Substitutions in a minibinder against acylphosphatase

Our target is acylphosphatase from Radiobacillus.

Here is its sequence: MISQHIVVHGKVQGVGFRATAQLKAKSYGLNGWVKNTNDGNVEMVVEGPEEDVEAFKSVIMEGLNPFAKVSKLEVIDQLEVSRFDDFQIKY

And here is the starting binder: EEEEEKAAAEEEEAEEKKAGEGASLEERIERIIRRYARRFRVVARIQMKIFRELGMPPSEARRMLRNLRRDFIHDMREEIREVIEEYEAAQ

A model of the two together, with the target as the first chain:
Amino acid sequence: MISQHIVVHGKVQGVGFRATAQLKAKSYGLNGWVKNTNDGNVEMVVEGPEEDVEAFKSVIMEGLNPFAKVSKLEVIDQLEVSRFDDFQIKY
Amino acid sequence: EEEEEKAAAEEEEAEEKKAGEGASLEERIERIIRRYARRFRVVARIQMKIFRELGMPPSEARRMLRNLRRDFIHDMREEIREVIEEYEAAQ
């Protein structure tokens, strides 16, 4: 189990990225949260088995829909496991 | 289906490049609303395909679609707010 704090850069706000990320995280059995940042990026915490977290990050890099364009995924911290029990969109 | 989704994104990019200089505030807001409606329609269709592939229970699929709609509405309102603030600052 790992927990990572991630910032996703690119054309990722206003394109349904958060809701689709929530759906994908659910499909991988991952927990945490996702929100827009004030500087136009998307911030998330993703918690789960390491191989599933890494697979999720690869899917994010490919873009989640035709309107989203990811330029960079940055892991800004590795956190203590907080034992989230769902994956929520924060506003 | 996939071709249609890519075509919608390309059409959006073309429309944004054609956006007229000197558009009224009302015209700018209407353009934002149309853009988000188009994006929601396309992304919702993508999510519905994923729901089917996962065999998701209908109640959960509805919840995920509500999340998607809430996400788009939130971002649309933020962009409209920014346009209004920009307009007011120029007065």

All the structures and binding effects are computed rather than measured, and they may be mistaken.

Our first mutant gives the binder p.Glu12Asn, p.Phe51Val and p.Met64Ala. Its Glu12 rests on target Phe67, Phe51 on target Leu23, and Met64 on target Gln22 and Leu23. Compared with the starting design, our running best, its predicted binding is judged about equivalent, so we keep the original. Asn12 holds its contact, while Val51 and Ala64 only graze target Leu23. Binder Met56 now reaches that leucine, perhaps compensating.

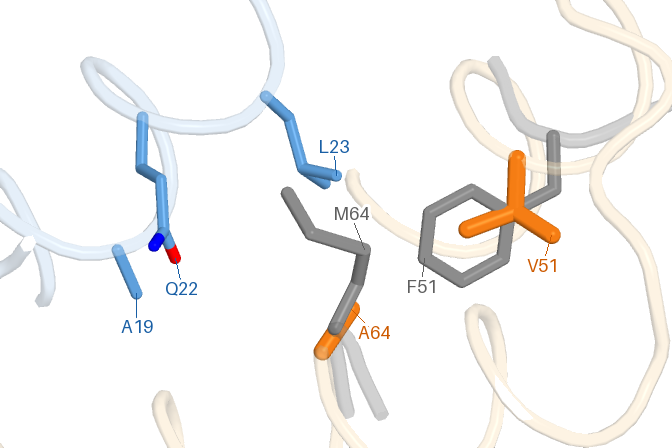
Here are p.Met64Ala and p.Phe51Val by target Ala19, Gln22 and Leu23, with old side chains gray, new ones orange and target residues blue. Dashes in these pictures mark polar contacts in a single prediction; some don't hold up in repeat predictions, and the text doesn't count them.

Next come p.Val43Asp, p.Gln47Phe and p.Asp75Gln. Val43 lies against target Asn65 and Phe67. Gln47 touches target Leu23 and hydrogen-bonds to the target's Ala19 backbone. Asp75 forms a salt bridge with target Arg18 and hydrogen bonds with target Gly14 and Asn36. The prediction on this target: probable severe impairment. No reliable bound arrangement emerges. Burying a charge at 43 or removing one at 75 could be responsible.

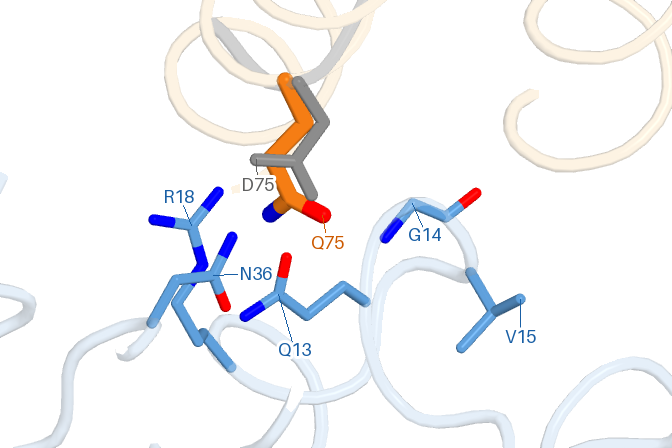
We see p.Asp75Gln, overlaid on the earlier pose, with target Gly14, Arg18 and Asn36.

Now take p.Gln47Phe alone, replacing that second-helix glutamine beside target Ala19 and Leu23. At a glance, it seems to help predicted binding greatly, and it becomes the running best. The ring covers target Ala19, Thr20 and Leu23, while binder Asp71 picks up a hydrogen bond to that alanine's backbone. We probably gain nonpolar burial without leaving the backbone unsatisfied.

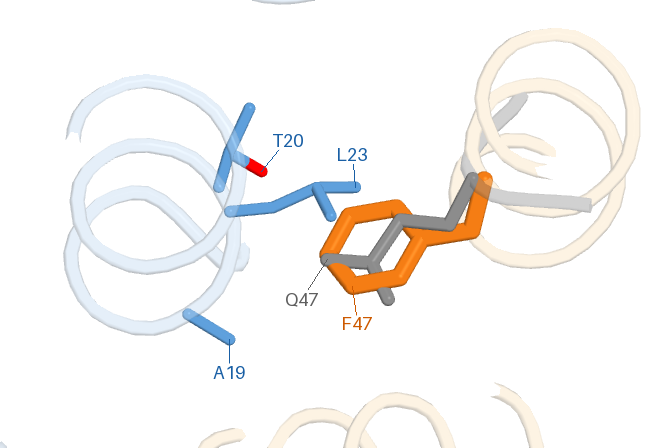
This is p.Gln47Phe with target Ala19, Thr20 and Leu23.

From there we try p.Phe47Leu, p.Phe51Trp and p.Leu54Tyr. Both phenylalanines touch target Leu23, and Leu54 meets target Ser27. Introduced into the running best, these produce essentially no net change in predicted binding, and we leave them behind. Each new side chain keeps its predecessor's partners, suggesting some latitude among sizeable hydrophobic residues here.

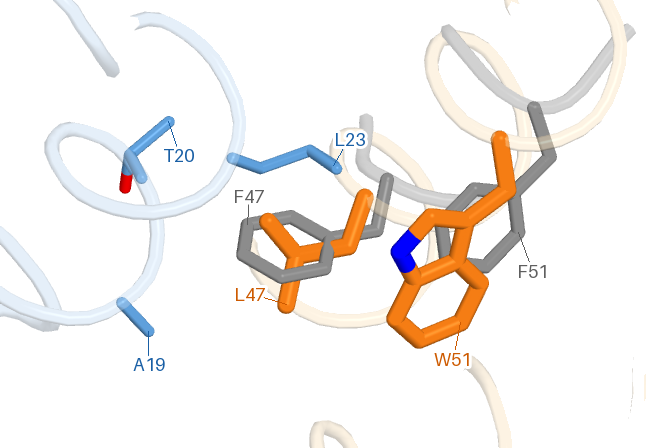
Target Ala19, Thr20 and Leu23 appear with p.Phe47Leu and p.Phe51Trp.

Consider p.Glu12His, p.Leu68Arg and p.Arg70Gly, whose original residues touch target Phe67, Ala19 and Tyr91, respectively. With these, the model suggests, the binder may well bind far less avidly. It cannot be placed with confidence. Arg68 plausibly forces a charge into a nonpolar contact, and Gly70 may loosen the third helix.

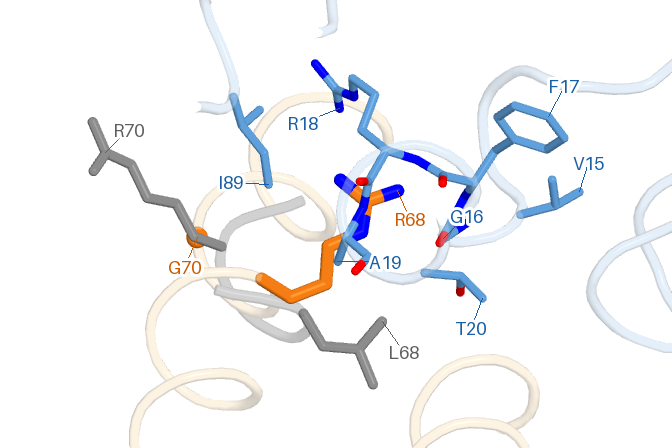
The earlier pose carries p.Leu68Arg and p.Arg70Gly near target Arg18, Ala19 and Ile89.

Our next substitution is p.Val43Leu, where the valine meets target Asn65 and Phe67. For predicted binding, it is harmful. Leucine keeps both partners, but binder Ile46 loses target Asn65, and binder Asp71 loses its backbone hydrogen bond with target Arg18. The longer side chain may nudge the binder out of register.

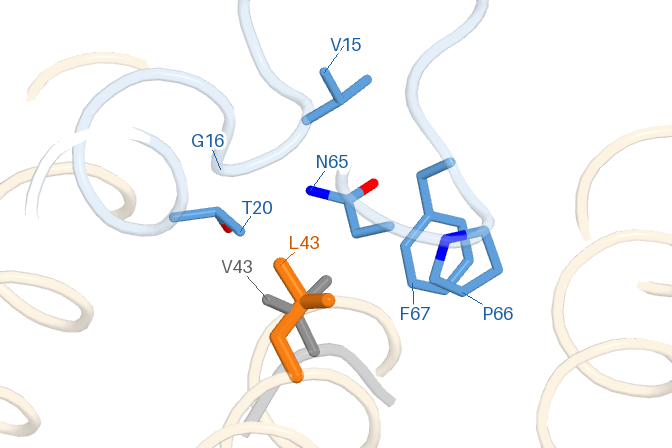
Here p.Val43Leu sits beside target Asn65, Pro66 and Phe67.

We turn to p.Glu5Ile, p.Asp71Val and p.Phe72Asn. Glu5 brushes target Pro66, Asp71 makes a salt bridge with target Arg18, and Phe72 covers target Val15 and Gly16. Against the running best, this mutant's computed binding is judged far worse. No dependable complex appears, probably because the third helix gives up both a charge pair and an aromatic contact.

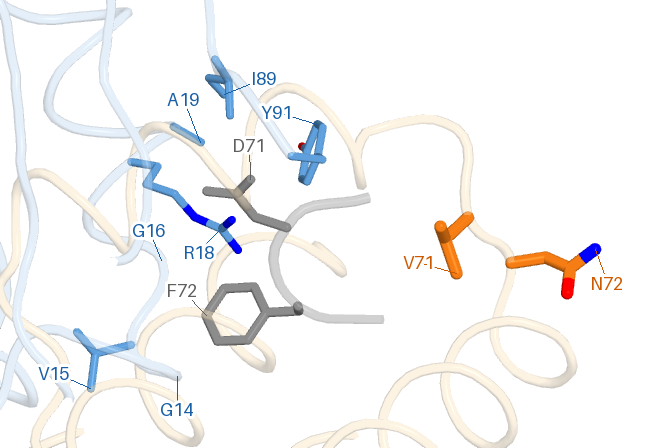
Overlaid on the earlier pose, p.Asp71Val and p.Phe72Asn face target Val15, Gly16 and Arg18.

Now for p.Phe51Asp, p.Asp71Ser and p.Asp75Asn. Phe51 leans on target Leu23, and both aspartates pair with target Arg18. The forecast: probable impairment, and a large one. Ser71 has no stable partner, while Asp51 and Asn75 scarcely reach the target. Losing both salt bridges is a likely cause, though the charge at 51 may contribute.

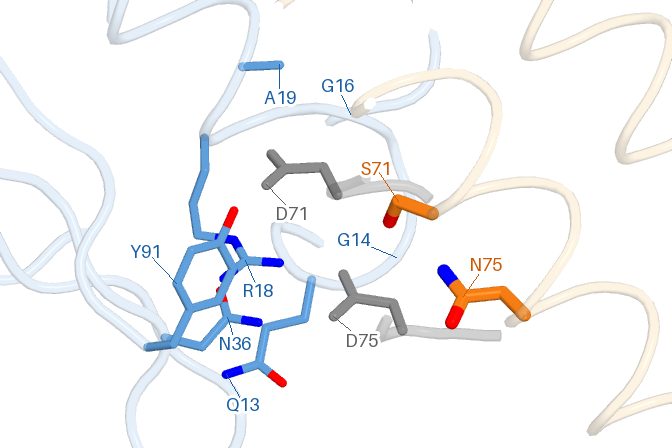
We see p.Asp71Ser and p.Asp75Asn with target Gly14, Arg18 and Asn36.

With p.Arg63Met, we replace a third-helix positive charge lying near target Lys26. In short, it seems neutral for predicted binding, and we keep arginine. Met63 makes no lasting contact, so the repulsion it removes probably matters little.

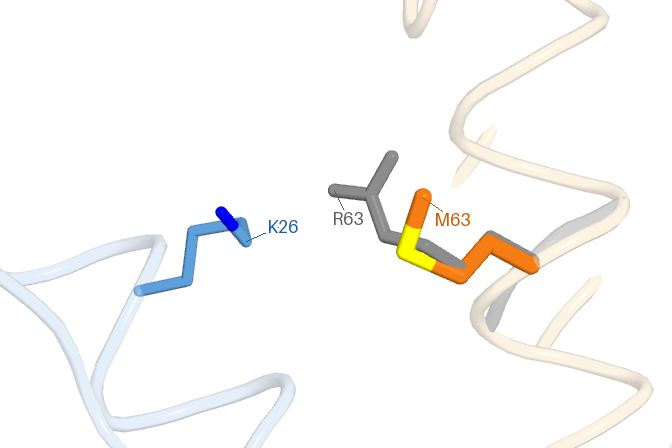
This is p.Arg63Met with target Lys26.

Next we combine p.Val43Leu, p.Met56Lys and p.Met64Phe. Val43 touches target Asn65 and Phe67, loop residue Met56 touches target Lys26, and Met64 touches target Leu23. Added to the running best, they produce a gain in predicted binding, and all three go forward. Leu43 adds target Pro66, Lys56 has no steady partner, and Phe64 spreads across target Ala19, Thr20 and Leu23. Since Leu43 alone is unfavorable, the new ring is an appealing explanation, but no mutant isolates it.

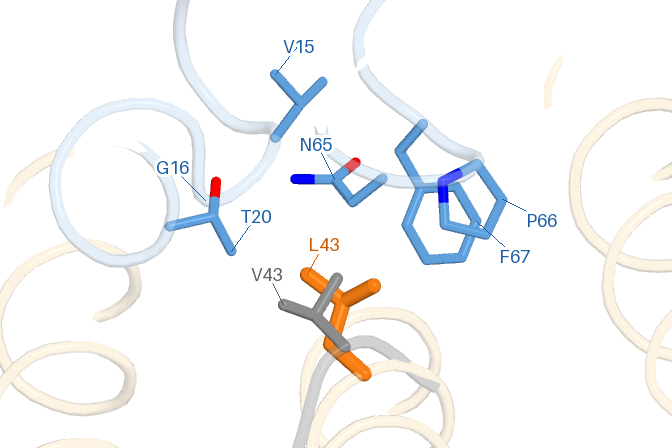
Target Asn65, Pro66 and Phe67 appear with p.Val43Leu.

On that background come p.Glu13Tyr, p.Phe51Lys and p.Phe64Tyr. Glu13 currently pairs with target Lys11, and both rings touch target Leu23. With these, the binder may well hold on much more weakly, according to the prediction. Tyr13 loses the salt bridge, Lys51 keeps its contact, and Tyr64 leaves target Ala19 and Thr20 for Gln22 and Lys26. Binder Asp75 also loses hydrogen bonds. Perhaps the hydroxyl at 64 resists burial and disturbs the fit.

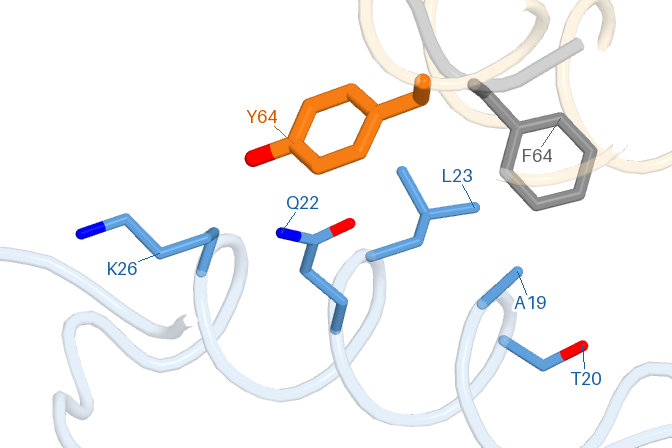
Here is p.Phe64Tyr with target Ala19, Thr20, Gln22, Leu23 and Lys26.

Take p.Phe47Tyr, p.Phe64Leu and p.Phe72Tyr. Phe47 and Phe64 share target Thr20 and Leu23, while Phe72 lies along target Gly14 to Gly16. For modelled binding, the combination is very harmful. The binder's placement becomes uncertain. There may be no room for the added hydroxyls, and leucine may cover less surface.

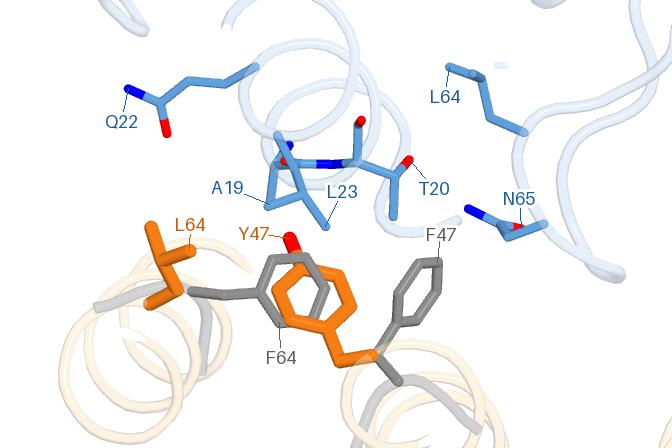
The earlier pose carries p.Phe47Tyr and p.Phe64Leu beside target Ala19, Thr20 and Leu23.

We move to p.Glu12Asp, p.Glu13Asp and p.Phe47Pro. Glu12 grazes target Phe67, Glu13 pairs with target Lys11, and Phe47 meets target Thr20, Leu23 and Asn65. Weighed against the running best, predicted binding is judged far worse. Both aspartates form salt bridges with target Lys11, but Pro47 hardly reaches target Leu23, and binder Asp71 loses hydrogen bonds. Proline probably distorts the second helix as well as removing the ring.

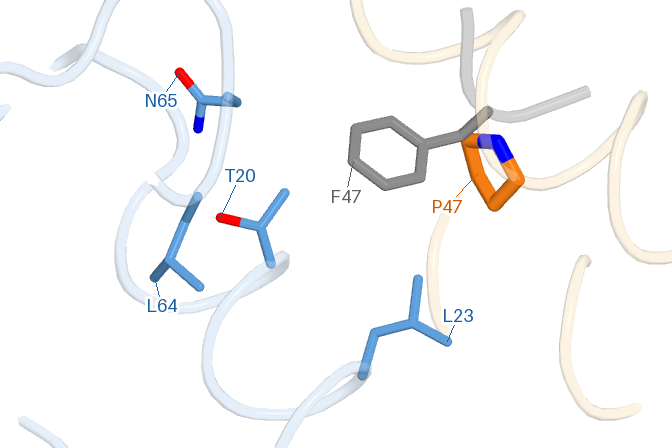
We see p.Phe47Pro with target Thr20, Leu23, Leu64 and Asn65.

Now comes p.Asp71Tyr alone. This aspartate pairs with target Arg18 and hydrogen-bonds to target Tyr91 and the Ala19 backbone. The expected effect: probable heavy impairment. No trustworthy docking remains. A bulky, neutral ring presumably cannot stand in for a compact carboxylate in this network.

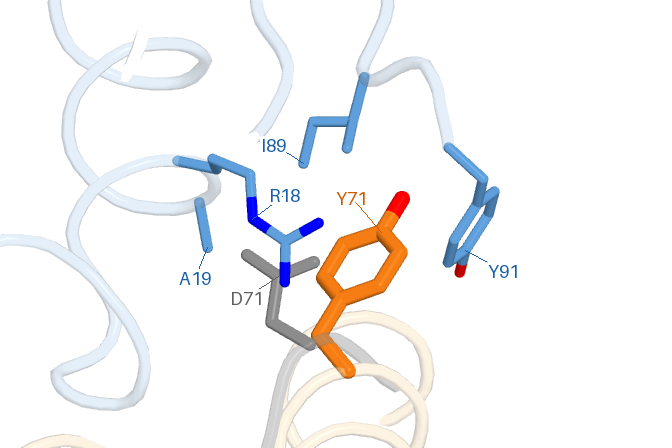
This is p.Asp71Tyr with target Arg18, Ala19, Ile89 and Tyr91.

Another mutant carries p.Glu13Ala, p.Lys18Ala and p.Ser59Arg. Of the old residues, only Glu13 has a steady partner, target Lys11. On a quick look, predicted binding seems about unchanged, and the running best stands. None of the replacements engages the target, suggesting that this salt bridge is dispensable.

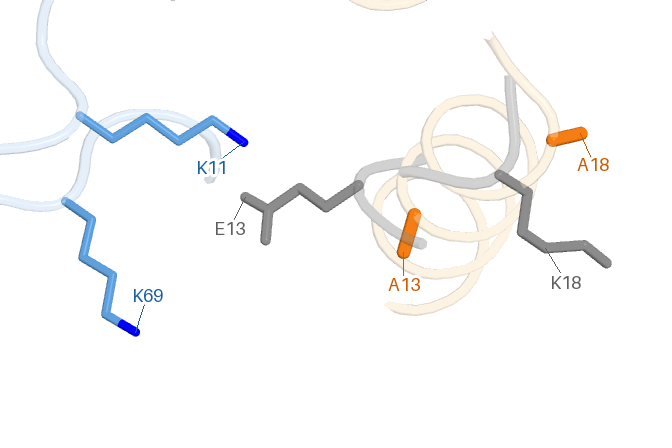
Target Lys11 and Lys69 appear with p.Glu13Ala and p.Lys18Ala.

In the first helix, p.Ala9Lys replaces an alanine resting on target Phe67. Placed in the running best, it produces no clear change in computed binding and is not kept. The lysine lies against target Pro66 and hydrogen-bonds to its backbone, perhaps trading one modest contact for another.

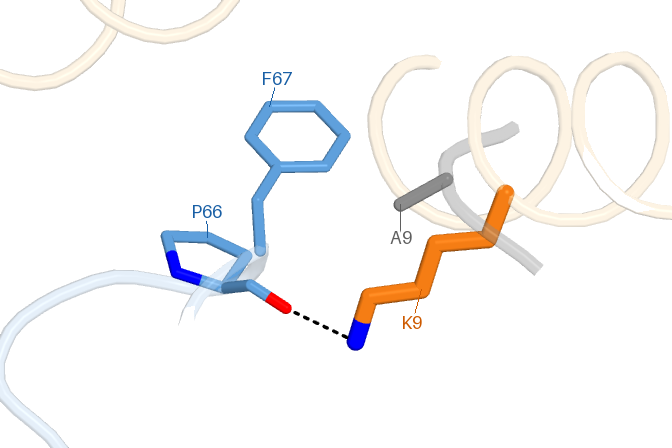
Here p.Ala9Lys sits by target Pro66 and Phe67.

Consider p.Arg39Pro, p.Leu68Pro and p.Asp71Glu. Arg39 hydrogen-bonds to the target's Gly14 backbone, Leu68 touches target Ala19, and Asp71 pairs with target Arg18. With these, the modelled binder may well bind far less tightly. It finds no convincing position. Prolines probably disrupt both helices, so we cannot tell whether glutamate alone would serve.

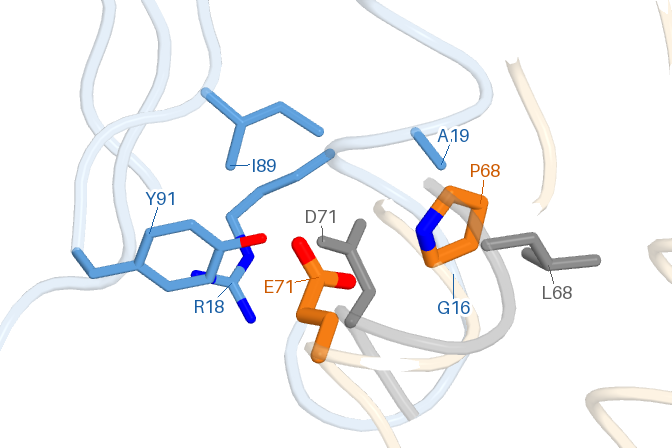
Overlaid on the earlier pose, p.Asp71Glu and p.Leu68Pro face target Arg18, Ala19 and Tyr91.

With p.Glu13Gln, we neutralize the partner of target Lys11. For predicted binding, this is practically inconsequential, and glutamate stays. Gln13 has no persistent contact, again suggesting that the salt bridge adds little.

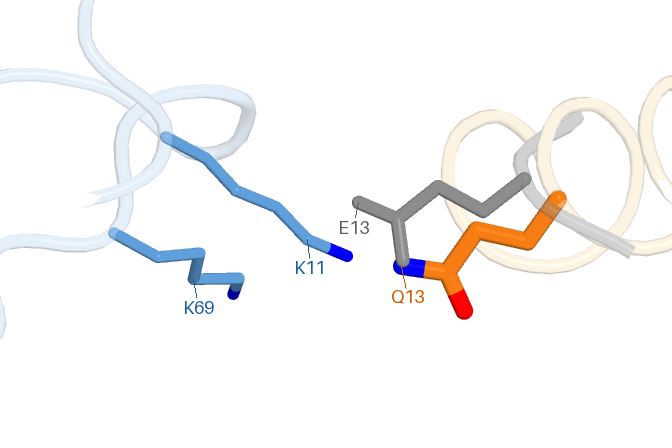
We see p.Glu13Gln with target Lys11 and Lys69.

Our best design overall carries p.Val43Leu, p.Gln47Phe, p.Met56Lys and p.Met64Phe. It is predicted to bind far better than the start, with a confidently modelled interface.

Here is its sequence: EEEEEKAAAEEEEAEEKKAGEGASLEERIERIIRRYARRFRVLARIFMKIFRELGKPPSEARRFLRNLRRDFIHDMREEIREVIEEYEAAQ

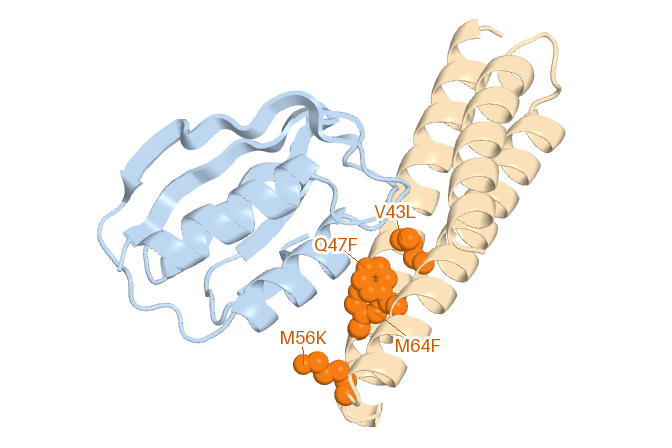
The whole final complex shows the target in pale blue, the binder in pale orange and the changed side chains as orange spheres.

So what does this target want? The predictions favor hydrophobic cover over target Ala19, Thr20 and Leu23, supplied by binder Phe47 and Phe64 alongside Phe51 and Leu68. They also favor aspartates at binder positions 71 and 75 around target Arg18, and Phe72 against the target's Gly14 to Gly16 loop. The evidence is cleanest for 47 and 71, each tested alone. Binder position 43 suits a nonpolar residue facing target Phe67, though leucine is favored only in combination.

The predictions argue against removing those aspartates, putting charges or hydroxyls into the central nonpolar contacts, or placing proline in the contacting helices, although most of those warnings come from combined substitutions. Changing the charge at binder positions 9, 13 and 63 is expected to make little difference.